Designing a minibinder for ribosomal protein S18-alanine N-acetyltransferase

The target is a bacterial enzyme that acetylates the amino terminus of ribosomal protein S18.

Target sequence: MPSDNLAFAELTADHLHDVLHIERDSFADPWSLSAFRNFIVLYRTSWVALLDKKVAGYLVTQWVLDEVHILNLATDKSMRRNGVASFLLDFLFERAVRQRMADVYLEVRESNESAKALYRRYGFAELGIRKSYYHDGENALVMHRRVRKTERPEEAEGE

Starting binder, 66 residues: DEEELKRLVREIRRLLRQNGRGAFRFEVYLEDGLFVVIFYDEDGSRSVFYARDLEEALRIVREKVE

Predicted structure:
Amino acid sequence: MPSDNLAFAELTADHLHDVLHIERDSFADPWSLSAFRNFIVLYRTSWVALLDKKVAGYLVTQWVLDEVHILNLATDKSMRRNGVASFLLDFLFERAVRQRMADVYLEVRESNESAKALYRRYGFAELGIRKSYYHDGENALVMHRRVRKTERPEEAEGE
Amino acid sequence: DEEELKRLVREIRRLLRQNGRGAFRFEVYLEDGLFVVIFYDEDGSRSVFYARDLEEALRIVREKVE
Repeated sequence: MPSDNLAFAELTADHLHDVLHIERDSFADPWSLSAFRNFIVLYRTSWVALLDKKVAGYLVTQWVLDEVHILNLATDKSMRRNGVASFLLDFLFERAVRQRMADVYLEVRESNESAKALYRRYGFAELGIRKSYYHDGENALVMHRRVRKTERPEEAEGE
Repeated sequence: DEEELKRLVREIRRLLRQNGRGAFRFEVYLEDGLFVVIFYDEDGSRSVFYARDLEEALRIVREKVE
């Protein structure tokens, strides 16, 4: 069961120590402190999930026109099965609806089966593969979902 | 136009990722018919570039990240 103690907050400098710990534990090519600072100083489109007031996960996005791009999403391994990634994604889509965004895009390593499974469960579809997308030469799978689940009537065909 | 702006964003992200700079912050917008591209360096300083079309913008970005 997701914990009733799960809450979200805007990602700020006070969270960065804990965020970097999760980042380094989660990725072979982790973001630097400076990279996180750059995303949180200028725009407020990044959040943390708090479990019992501790950082359990984070989400960094970039919003361009009517598109939302998920740039980084990770959860603390010790807090698995608390629905942290789902909590962050639910929040993102709720905000995207309110801001009248149209689409959400992301890239994921072709080998990352657990992330692909999560995103498929959230209605993301595979659009294609970007060859040698990552610095180590790994391909990325590009995934996409419309913010609103209902297709526009005049554009449902051929899009 | 807006579709070109979106394409430019996606291409910049691709180039950054391929050059080990996938976490670099950037902004792109249109102003008076020009593409404005802003990169935020690790020390917090900014690099601002102007381009008249998508192809010029991509050439500038390649020089910056490669």

The target site has a hydrophobic, largely aromatic patch around Trp31, Ala35, Phe39 and Leu42. Beside it, strands present Gln62, Val64, Glu67, His69, Leu71, Tyr105, Glu107 and Arg130, bordered by loops carrying Leu65, Asp66 and Tyr133. The binder approaches with its first helix and the loop and strand that follow.

All structures and outcomes here come from computation, not measurement, and real binding may differ. Each candidate is compared with the parent sequence, the best design up to that point. From here on, residues belong to the binder unless marked as the target's.

1. Loop residue Phe24 only grazes target Phe39. Rank Phe24→Trp against the parent sequence: which is predicted to bind more strongly? Result: The candidate appears stronger in the prediction and becomes the parent sequence. The larger ring still only grazes target Phe39, so the contacts do not explain the gain.

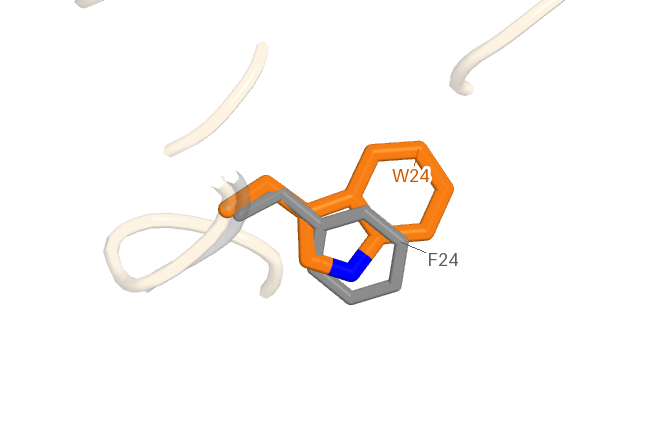
Phe24→Trp, with no target residue near enough to draw; close-ups show old side chains in gray, new ones in orange and target residues in blue. Throughout, dashed lines are the polar contacts of just the one model drawn; the text follows the consensus of the predictions, so the two can differ.

2. Helix residue Arg14 rests on target Tyr133, and loop residue Ala23 on target Trp31. In the strands, Phe26 hydrogen-bonds through its backbone to target Gln62, while Phe39 has no lasting contact. Would Arg14→Ala, Ala23→Met, Phe26→Gln and Phe39→Leu make a stronger or weaker predicted binder? Result: Stronger, by the prediction, and all four are kept. Ala14 packs against target Arg130 and Tyr133, Met23 reaches target Ala35 as well as Trp31, and contacts at 26 and 39 are unchanged. Arg13 gains a salt bridge to target Glu107 but loses a hydrogen bond to target Gln62. Removing a positive charge near target Arg130 and covering more hydrophobic surface may both help, though neither is tested alone.

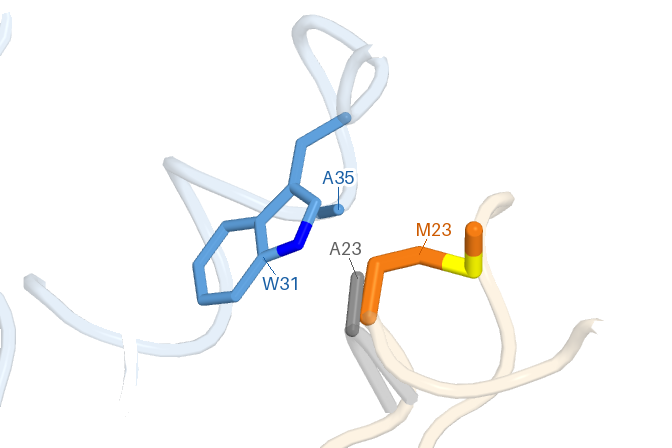
Ala23→Met with target Trp31 and Ala35.

3. In the first helix, Leu5 brushes target Val64 and Leu65, and Lys6 forms a salt bridge with target Asp66. Arg17 and Gln18 hydrogen-bond and pack along the target's 132–135 loop, and Arg17 also bonds to the backbone of target Leu71. Are Leu5→Met, Lys6→Trp, Arg17→Ile and Gln18→Tyr together predicted to raise affinity? Result: No, predicted affinity falls sharply, and the parent sequence stays. The candidate has no reliable binding position. Losing several polar anchors at once is a plausible cause.

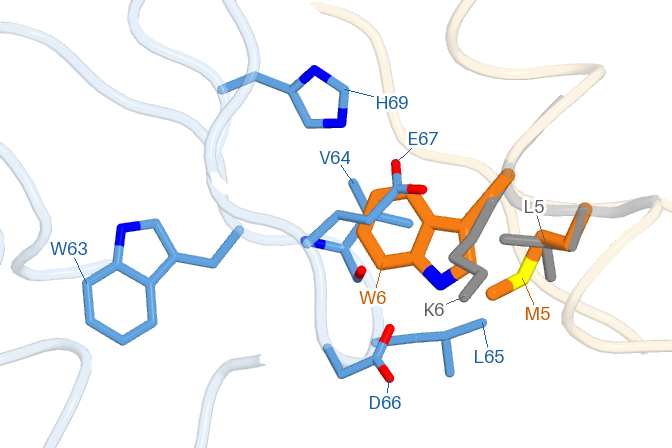
Lys6→Trp and Leu5→Met, overlaid on the parent's pose, with target Val64, Leu65, Asp66 and Glu67.

4. Helix residue Arg13 touches target His69 and Leu71, hydrogen-bonding to the former and pairing with target Glu107. Loop residue Gly22 skims target Trp31, while Asp32 in a loop and Leu54 in the second helix make no steady contact. Do Arg13→Ile, Gly22→Pro, Asp32→Asn and Leu54→Val strengthen predicted binding? Result: Yes, modelled binding strengthens, and all four carry forward. The binder shifts: Ile13 packs against target Gln62 and His69, Pro22 lies on target Trp31, and Arg10 gains packing and a hydrogen bond with target Tyr105. Asn32 and Val54 make no steady contact either. Closer nonpolar packing may outweigh the lost salt bridge, but the credit belongs to the group.

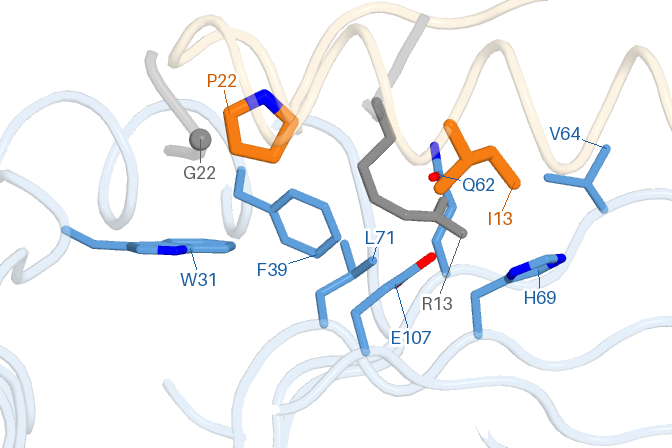
Arg13→Ile and Gly22→Pro with target Trp31, Phe39, Gln62, His69 and Glu107.

5. Lys6 pairs with target Asp66, Ala14 contacts target Arg130 and Tyr133, Arg17 engages target Leu71 and Glu107, and loop residue Glu42 grazes target Asn38. Is the binder predicted to bind better with Lys6→Thr, Ala14→Gly, Arg17→Ser and Glu42→Pro? Result: No, it is predicted to bind far worse, and the set is dropped. No dependable pose emerges. The short side chains probably cannot reach the former salt-bridge partners, and glycine may loosen the helix.

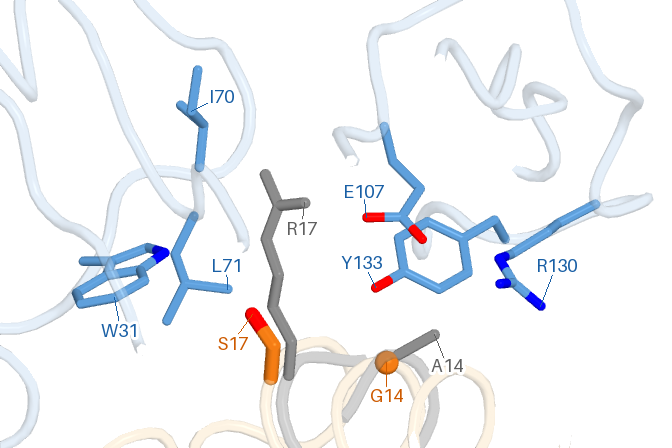
Arg17→Ser and Ala14→Gly, overlaid on the parent's pose, with target Leu71, Glu107, Arg130 and Tyr133.

6. Asn19, at the end of the first helix, has no lasting target contact. Suppose Asn19→Lys were present: would predicted binding be poorer? Result: No, it is predicted to be better, and this becomes the parent sequence. Lys19 makes no steady contact either, while Arg17 trades its salt bridge with target Glu107 for a hydrogen bond to target Tyr133. The benefit may be indirect, since lysine generally suits the carboxyl end of a helix.

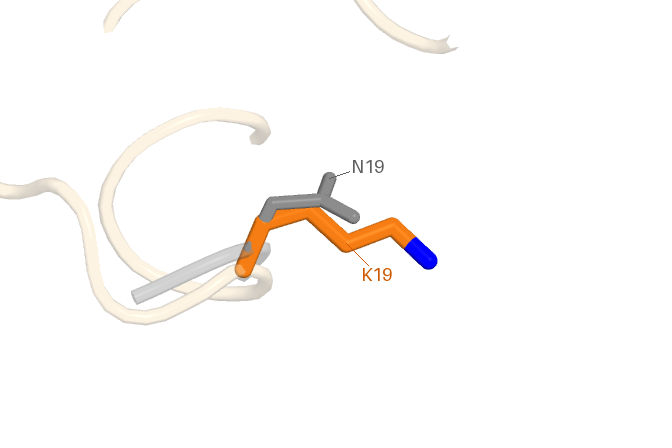
Asn19→Lys, with no target residue near enough to draw.

7. Pro22 now sits against target Trp31 and Phe39. Rank Pro22→Ala against the parent sequence: which is predicted to bind more strongly? Result: The parent sequence has the stronger predicted binding and is retained. Ala22 keeps target Trp31 but loses target Phe39. Proline's compact ring probably fits both aromatics while stiffening the loop.

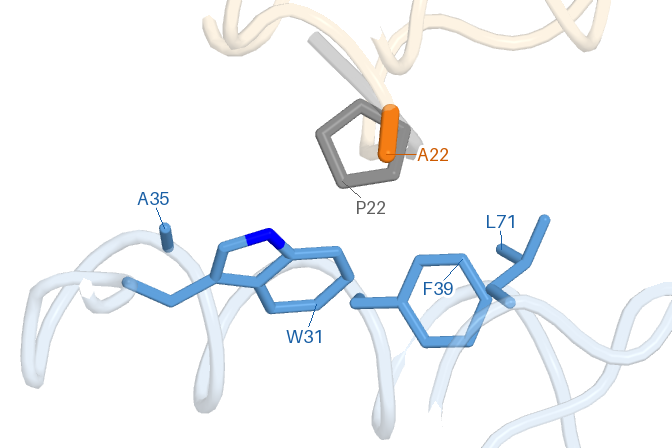
Pro22→Ala with target Trp31 and Phe39.

8. Glu2, at the start of the first helix, no longer has a steady target contact. Would Glu2→Arg make a stronger or weaker predicted binder? Result: Weaker, the prediction suggests, so Glu2 stays. Arg2 forms a salt bridge with target Asp66, but Pro22 loses target Phe39 and Met23 loses target Leu42. An exposed charge pair may be a poor trade for hydrophobic packing.

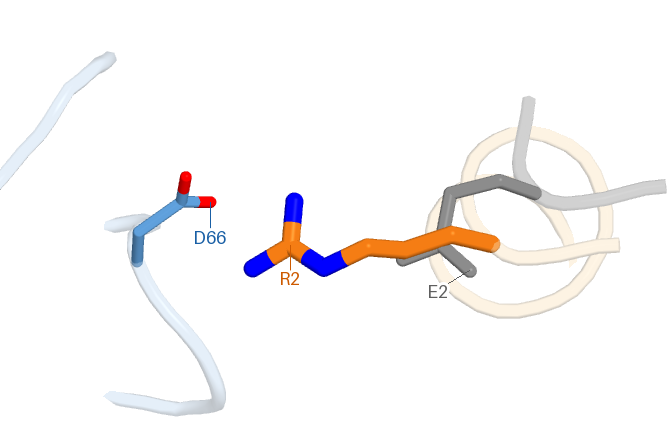
Glu2→Arg with target Asp66.

9. Helix residue Val9 packs against target Val64 and Leu65. Its neighbor Arg10 lies across target Glu67, His69 and Tyr105, with a salt bridge to the first and a hydrogen bond to the last. Arg17 bonds to target Leu71 and Tyr133, and Pro22 touches target Trp31 and Phe39. Are Val9→Phe, Arg10→Tyr, Arg17→Val and Pro22→Ile a predicted gain in affinity? Result: No, computed affinity drops steeply, and none is kept. The binder cannot be placed with confidence. Crowding and lost polar bonds could both contribute.

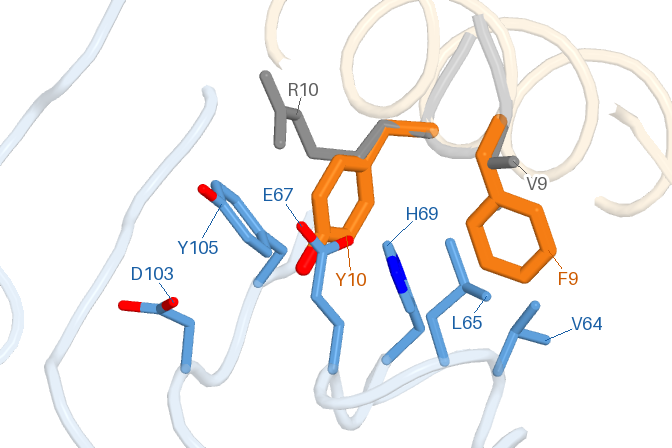
Arg10→Tyr and Val9→Phe, overlaid on the parent's pose, with target Val64, Leu65, Glu67, His69 and Tyr105.

10. Helix residues Lys6 and Glu11 form salt bridges with target Asp66 and Arg130, respectively. Strand residue Arg25 brushes target Tyr43, and Glu42 rests on target Asn38. Do Lys6→Phe, Glu11→Leu, Arg25→Tyr and Glu42→Ala strengthen predicted binding? Result: No, modelled binding is much weaker, and the parent sequence stands. No trustworthy pose is found. Uncharged replacements cannot form those salt bridges, which may be part of the reason.

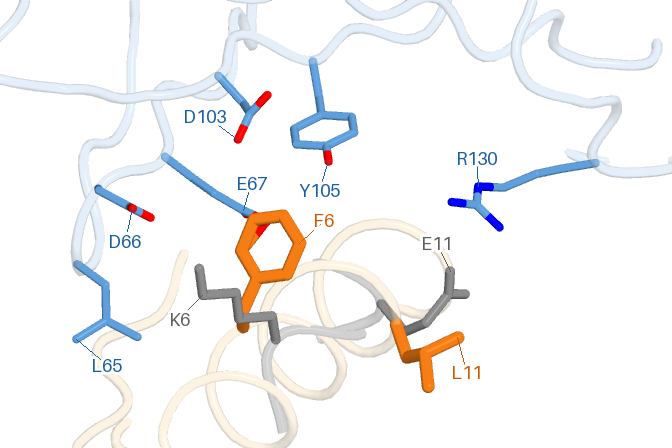
Lys6→Phe and Glu11→Leu with target Asp66, Glu67 and Arg130.

11. Gln18 packs against target Tyr133 and hydrogen-bonds to its backbone. Is the binder predicted to bind better with Gln18→Tyr alone? Result: No, the prediction is far worse, so Gln18 remains. Tyr18 keeps the packing but loses the hydrogen bond. The binder shifts, breaking the bond from Arg10 to target Tyr105. Glutamine's slim amide probably holds the helix in register as a bulky ring cannot, and this substitution may also have hurt candidate 3.

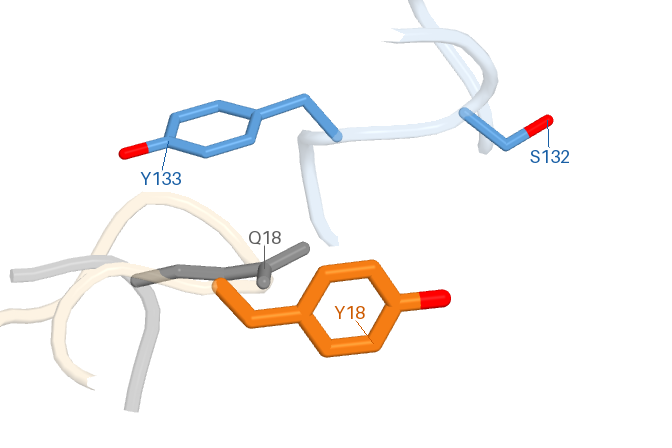
Gln18→Tyr with target Ser132 and Tyr133.

12. Leu16, in the first helix, makes no steady target contact. Suppose Leu16→Lys were present: would predicted binding be poorer? Result: Yes, much poorer in the prediction, and it is discarded. Lys16 has no steady contact either, yet Val9 loses target Leu65, Ile13 loses target Val64, and Arg17 loses its bond to target Tyr133. Leucine may support the binder's own hydrophobic core, which a charge would disturb.

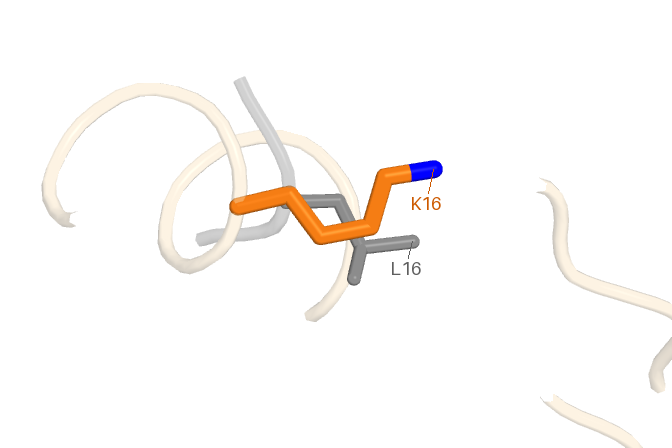
Leu16→Lys, with no target residue near enough to draw.

13. Arg10 bonds to target Glu67 and Tyr105, and Arg17 to target Leu71 and Tyr133. Pro22 lies on target Trp31 and Phe39, and Glu42 on target Asn38. Rank Arg10→Lys, Arg17→Phe, Pro22→Met and Glu42→Leu together against the parent sequence: which is predicted to bind more strongly? Result: The parent sequence is predicted to be far stronger, and it stays. The candidate's position is uncertain. Keeping the charge at 10 does not save this combination, though the other substitutions prevent a verdict on lysine itself.

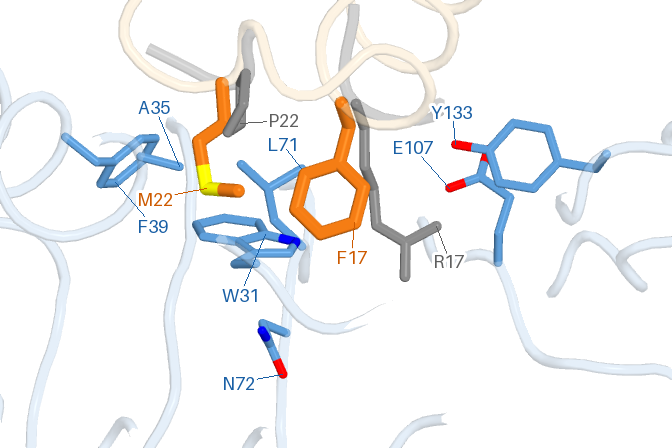
Arg17→Phe and Pro22→Met, overlaid on the parent's pose, with target Trp31, Phe39, Leu71 and Tyr133.

14. Pro22 packs against the rings of target Trp31 and Phe39. Would Pro22→Trp make a stronger or weaker predicted binder? Result: Much weaker, as computed, so proline is retained. Trp22 touches both rings and adds target Ala35, but Met23 loses target Phe39, Ile13 loses target Gln62, and Arg17 swaps target Tyr133 for Glu107. The large ring seems to displace its neighbors. With alanine also worse, proline's size and rigidity look well matched here.

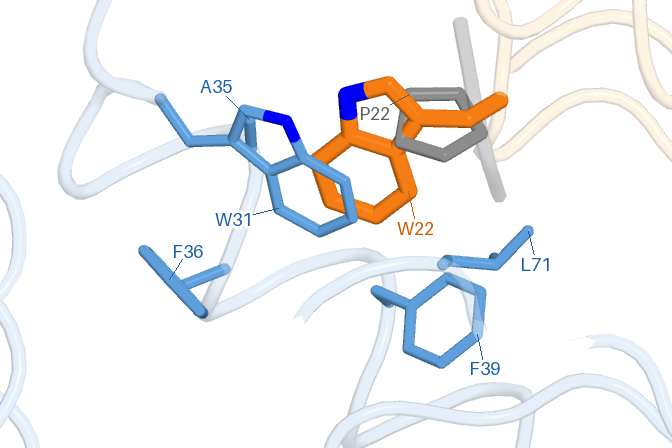
Pro22→Trp with target Trp31, Ala35 and Phe39.

15. Val9 contacts target Val64 and Leu65, Arg10 target Glu67, His69 and Tyr105, Gln18 target Tyr133, and Glu42 target Asn38. Are Val9→Trp, Arg10→Trp, Gln18→Val and Glu42→Tyr predicted to raise affinity? Result: No, expected affinity is greatly reduced, and the set is dropped. There is no convincing pose. Adjacent tryptophans may keep the helix from seating on the target's strands, and valine lacks glutamine's hydrogen-bonding amide.

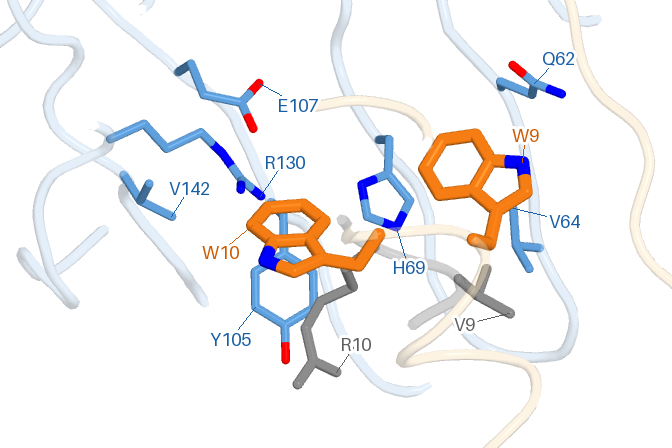
Arg10→Trp and Val9→Trp with target Val64, His69 and Tyr105.

16. Ile13 nestles among target Gln62, Val64 and His69. Does Ile13→Tyr strengthen predicted binding? Result: No, modelled binding weakens greatly, and Ile13 stays. Tyr13 packs against target Leu71 instead, and the binder shifts, losing hydrogen bonds to target Tyr105 and Tyr133. This spot seems to suit a compact branched side chain, consistent with the gain when isoleucine replaced arginine in candidate 4.

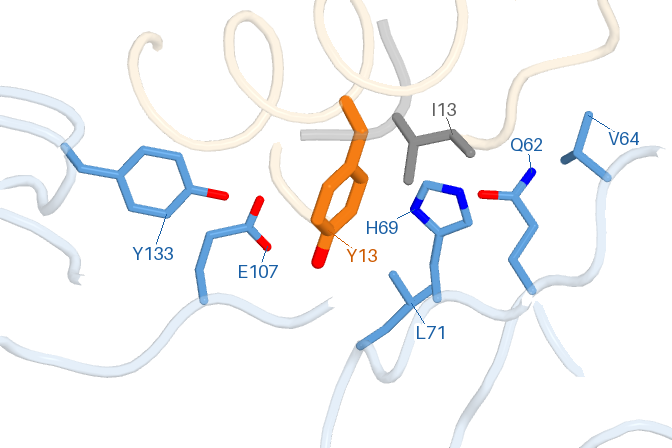
Ile13→Tyr with target Gln62, Val64, His69 and Leu71.

17. Val9 fits against target Val64 and Leu65. Is the binder predicted to bind better with Val9→Leu? Result: No, it is expected to bind far worse, so Val9 remains. Leu9 keeps only target Val64. The binder moves, Ile13 loses target Gln62 and Val64, and Arg10 loses its bond to target Tyr105. Even one extra carbon seems too much, in line with the losses in candidates carrying phenylalanine or tryptophan here.

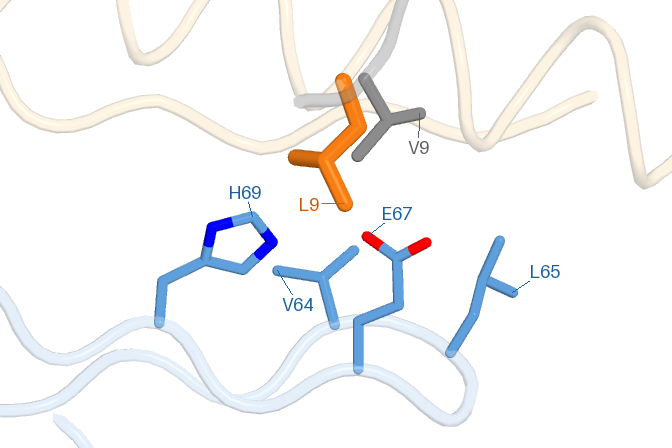
Val9→Leu with target Val64 and Leu65.

18. Lys6 pairs with target Asp66, Ile13 packs against target Gln62, Val64 and His69, and both Arg17 and Gln18 hydrogen-bond to target Tyr133. Suppose Lys6→Tyr, Ile13→Tyr, Arg17→Leu and Gln18→Arg were present: would predicted binding be poorer? Result: Yes, far poorer by the prediction, and none carries forward. The binder finds no well-defined position. Ile13→Tyr is damaging by itself, so this says little about the other substitutions.

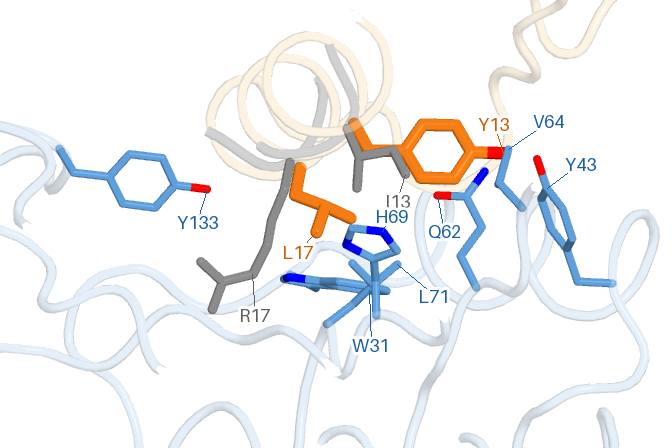
Ile13→Tyr and Arg17→Leu, overlaid on the parent's pose, with target Gln62, Val64, His69, Leu71 and Tyr133.

19. Arg10 packs against target His69, pairs with target Glu67 and hydrogen-bonds to target Tyr105. Rank Arg10→Tyr alone against the parent sequence: which is predicted to bind more strongly? Result: The parent sequence is far stronger in the prediction and is kept. This one substitution leaves no reliable pose, so it could account for the loss in candidate 9. Arginine's flat, charged tip probably supplies a combination of packing and polar bonds that tyrosine cannot.

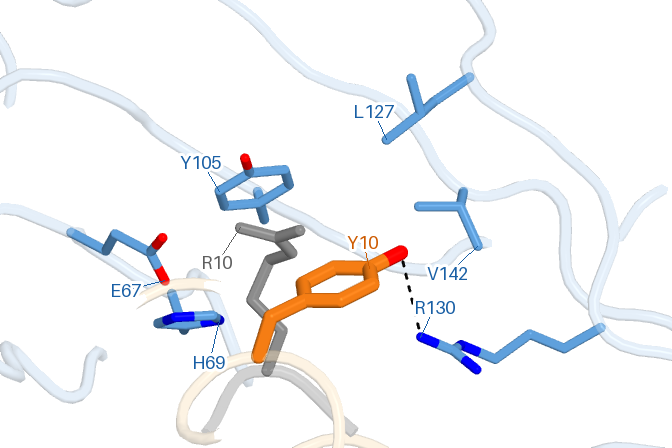
Arg10→Tyr with target Glu67, His69 and Tyr105.

The best design overall is candidate 6, which carries Arg13→Ile, Arg14→Ala, Asn19→Lys, Gly22→Pro, Ala23→Met, Phe24→Trp, Phe26→Gln, Asp32→Asn, Phe39→Leu and Leu54→Val. It is predicted to bind far better than the starting binder, with a confidently modelled interface.

Final sequence: DEEELKRLVREIIALLRQKGRPMWRQEVYLENGLFVVILYDEDGSRSVFYARDVEEALRIVREKVE

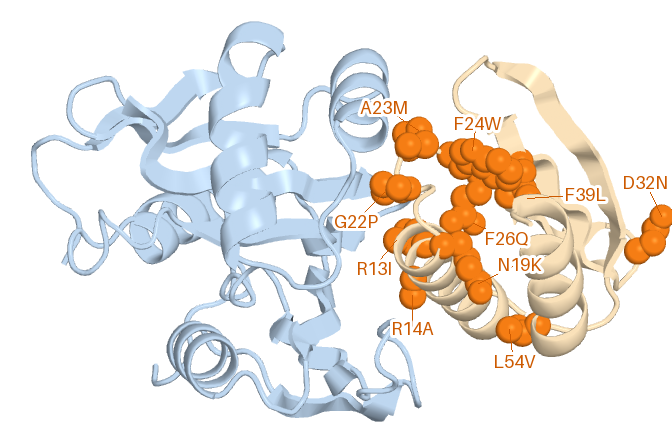
The final complex, with the target in pale blue, the binder in pale orange and side chains that differ from the start as orange spheres.

The predictions favor a first helix that lies close against the target's strands, with compact Val9 and Ile13 around target Val64 and a small Ala14 beside target Arg130. Polar side chains surround this packing. Arg10, facing target Glu67 and Tyr105, and Gln18, at target Tyr133, have the clearest support. Lys6 and Glu11 match the charges of target Asp66 and Arg130, and Arg17 bonds to target Leu71 and Tyr133, though these three are only ever replaced in combinations.

In the following loop, the predictions favor a rigid Pro22 against target Trp31 and Phe39, with a flexible, hydrophobic Met23 spread over target Ala35, Asn38, Phe39 and Leu42. Trp24 and Lys19 help with little or no direct contact. The predictions disfavor a larger side chain at 9, bulky aromatics at 10, 13, 18 or 22, a charge in place of Leu16, and new contacts that come at the cost of the existing fit.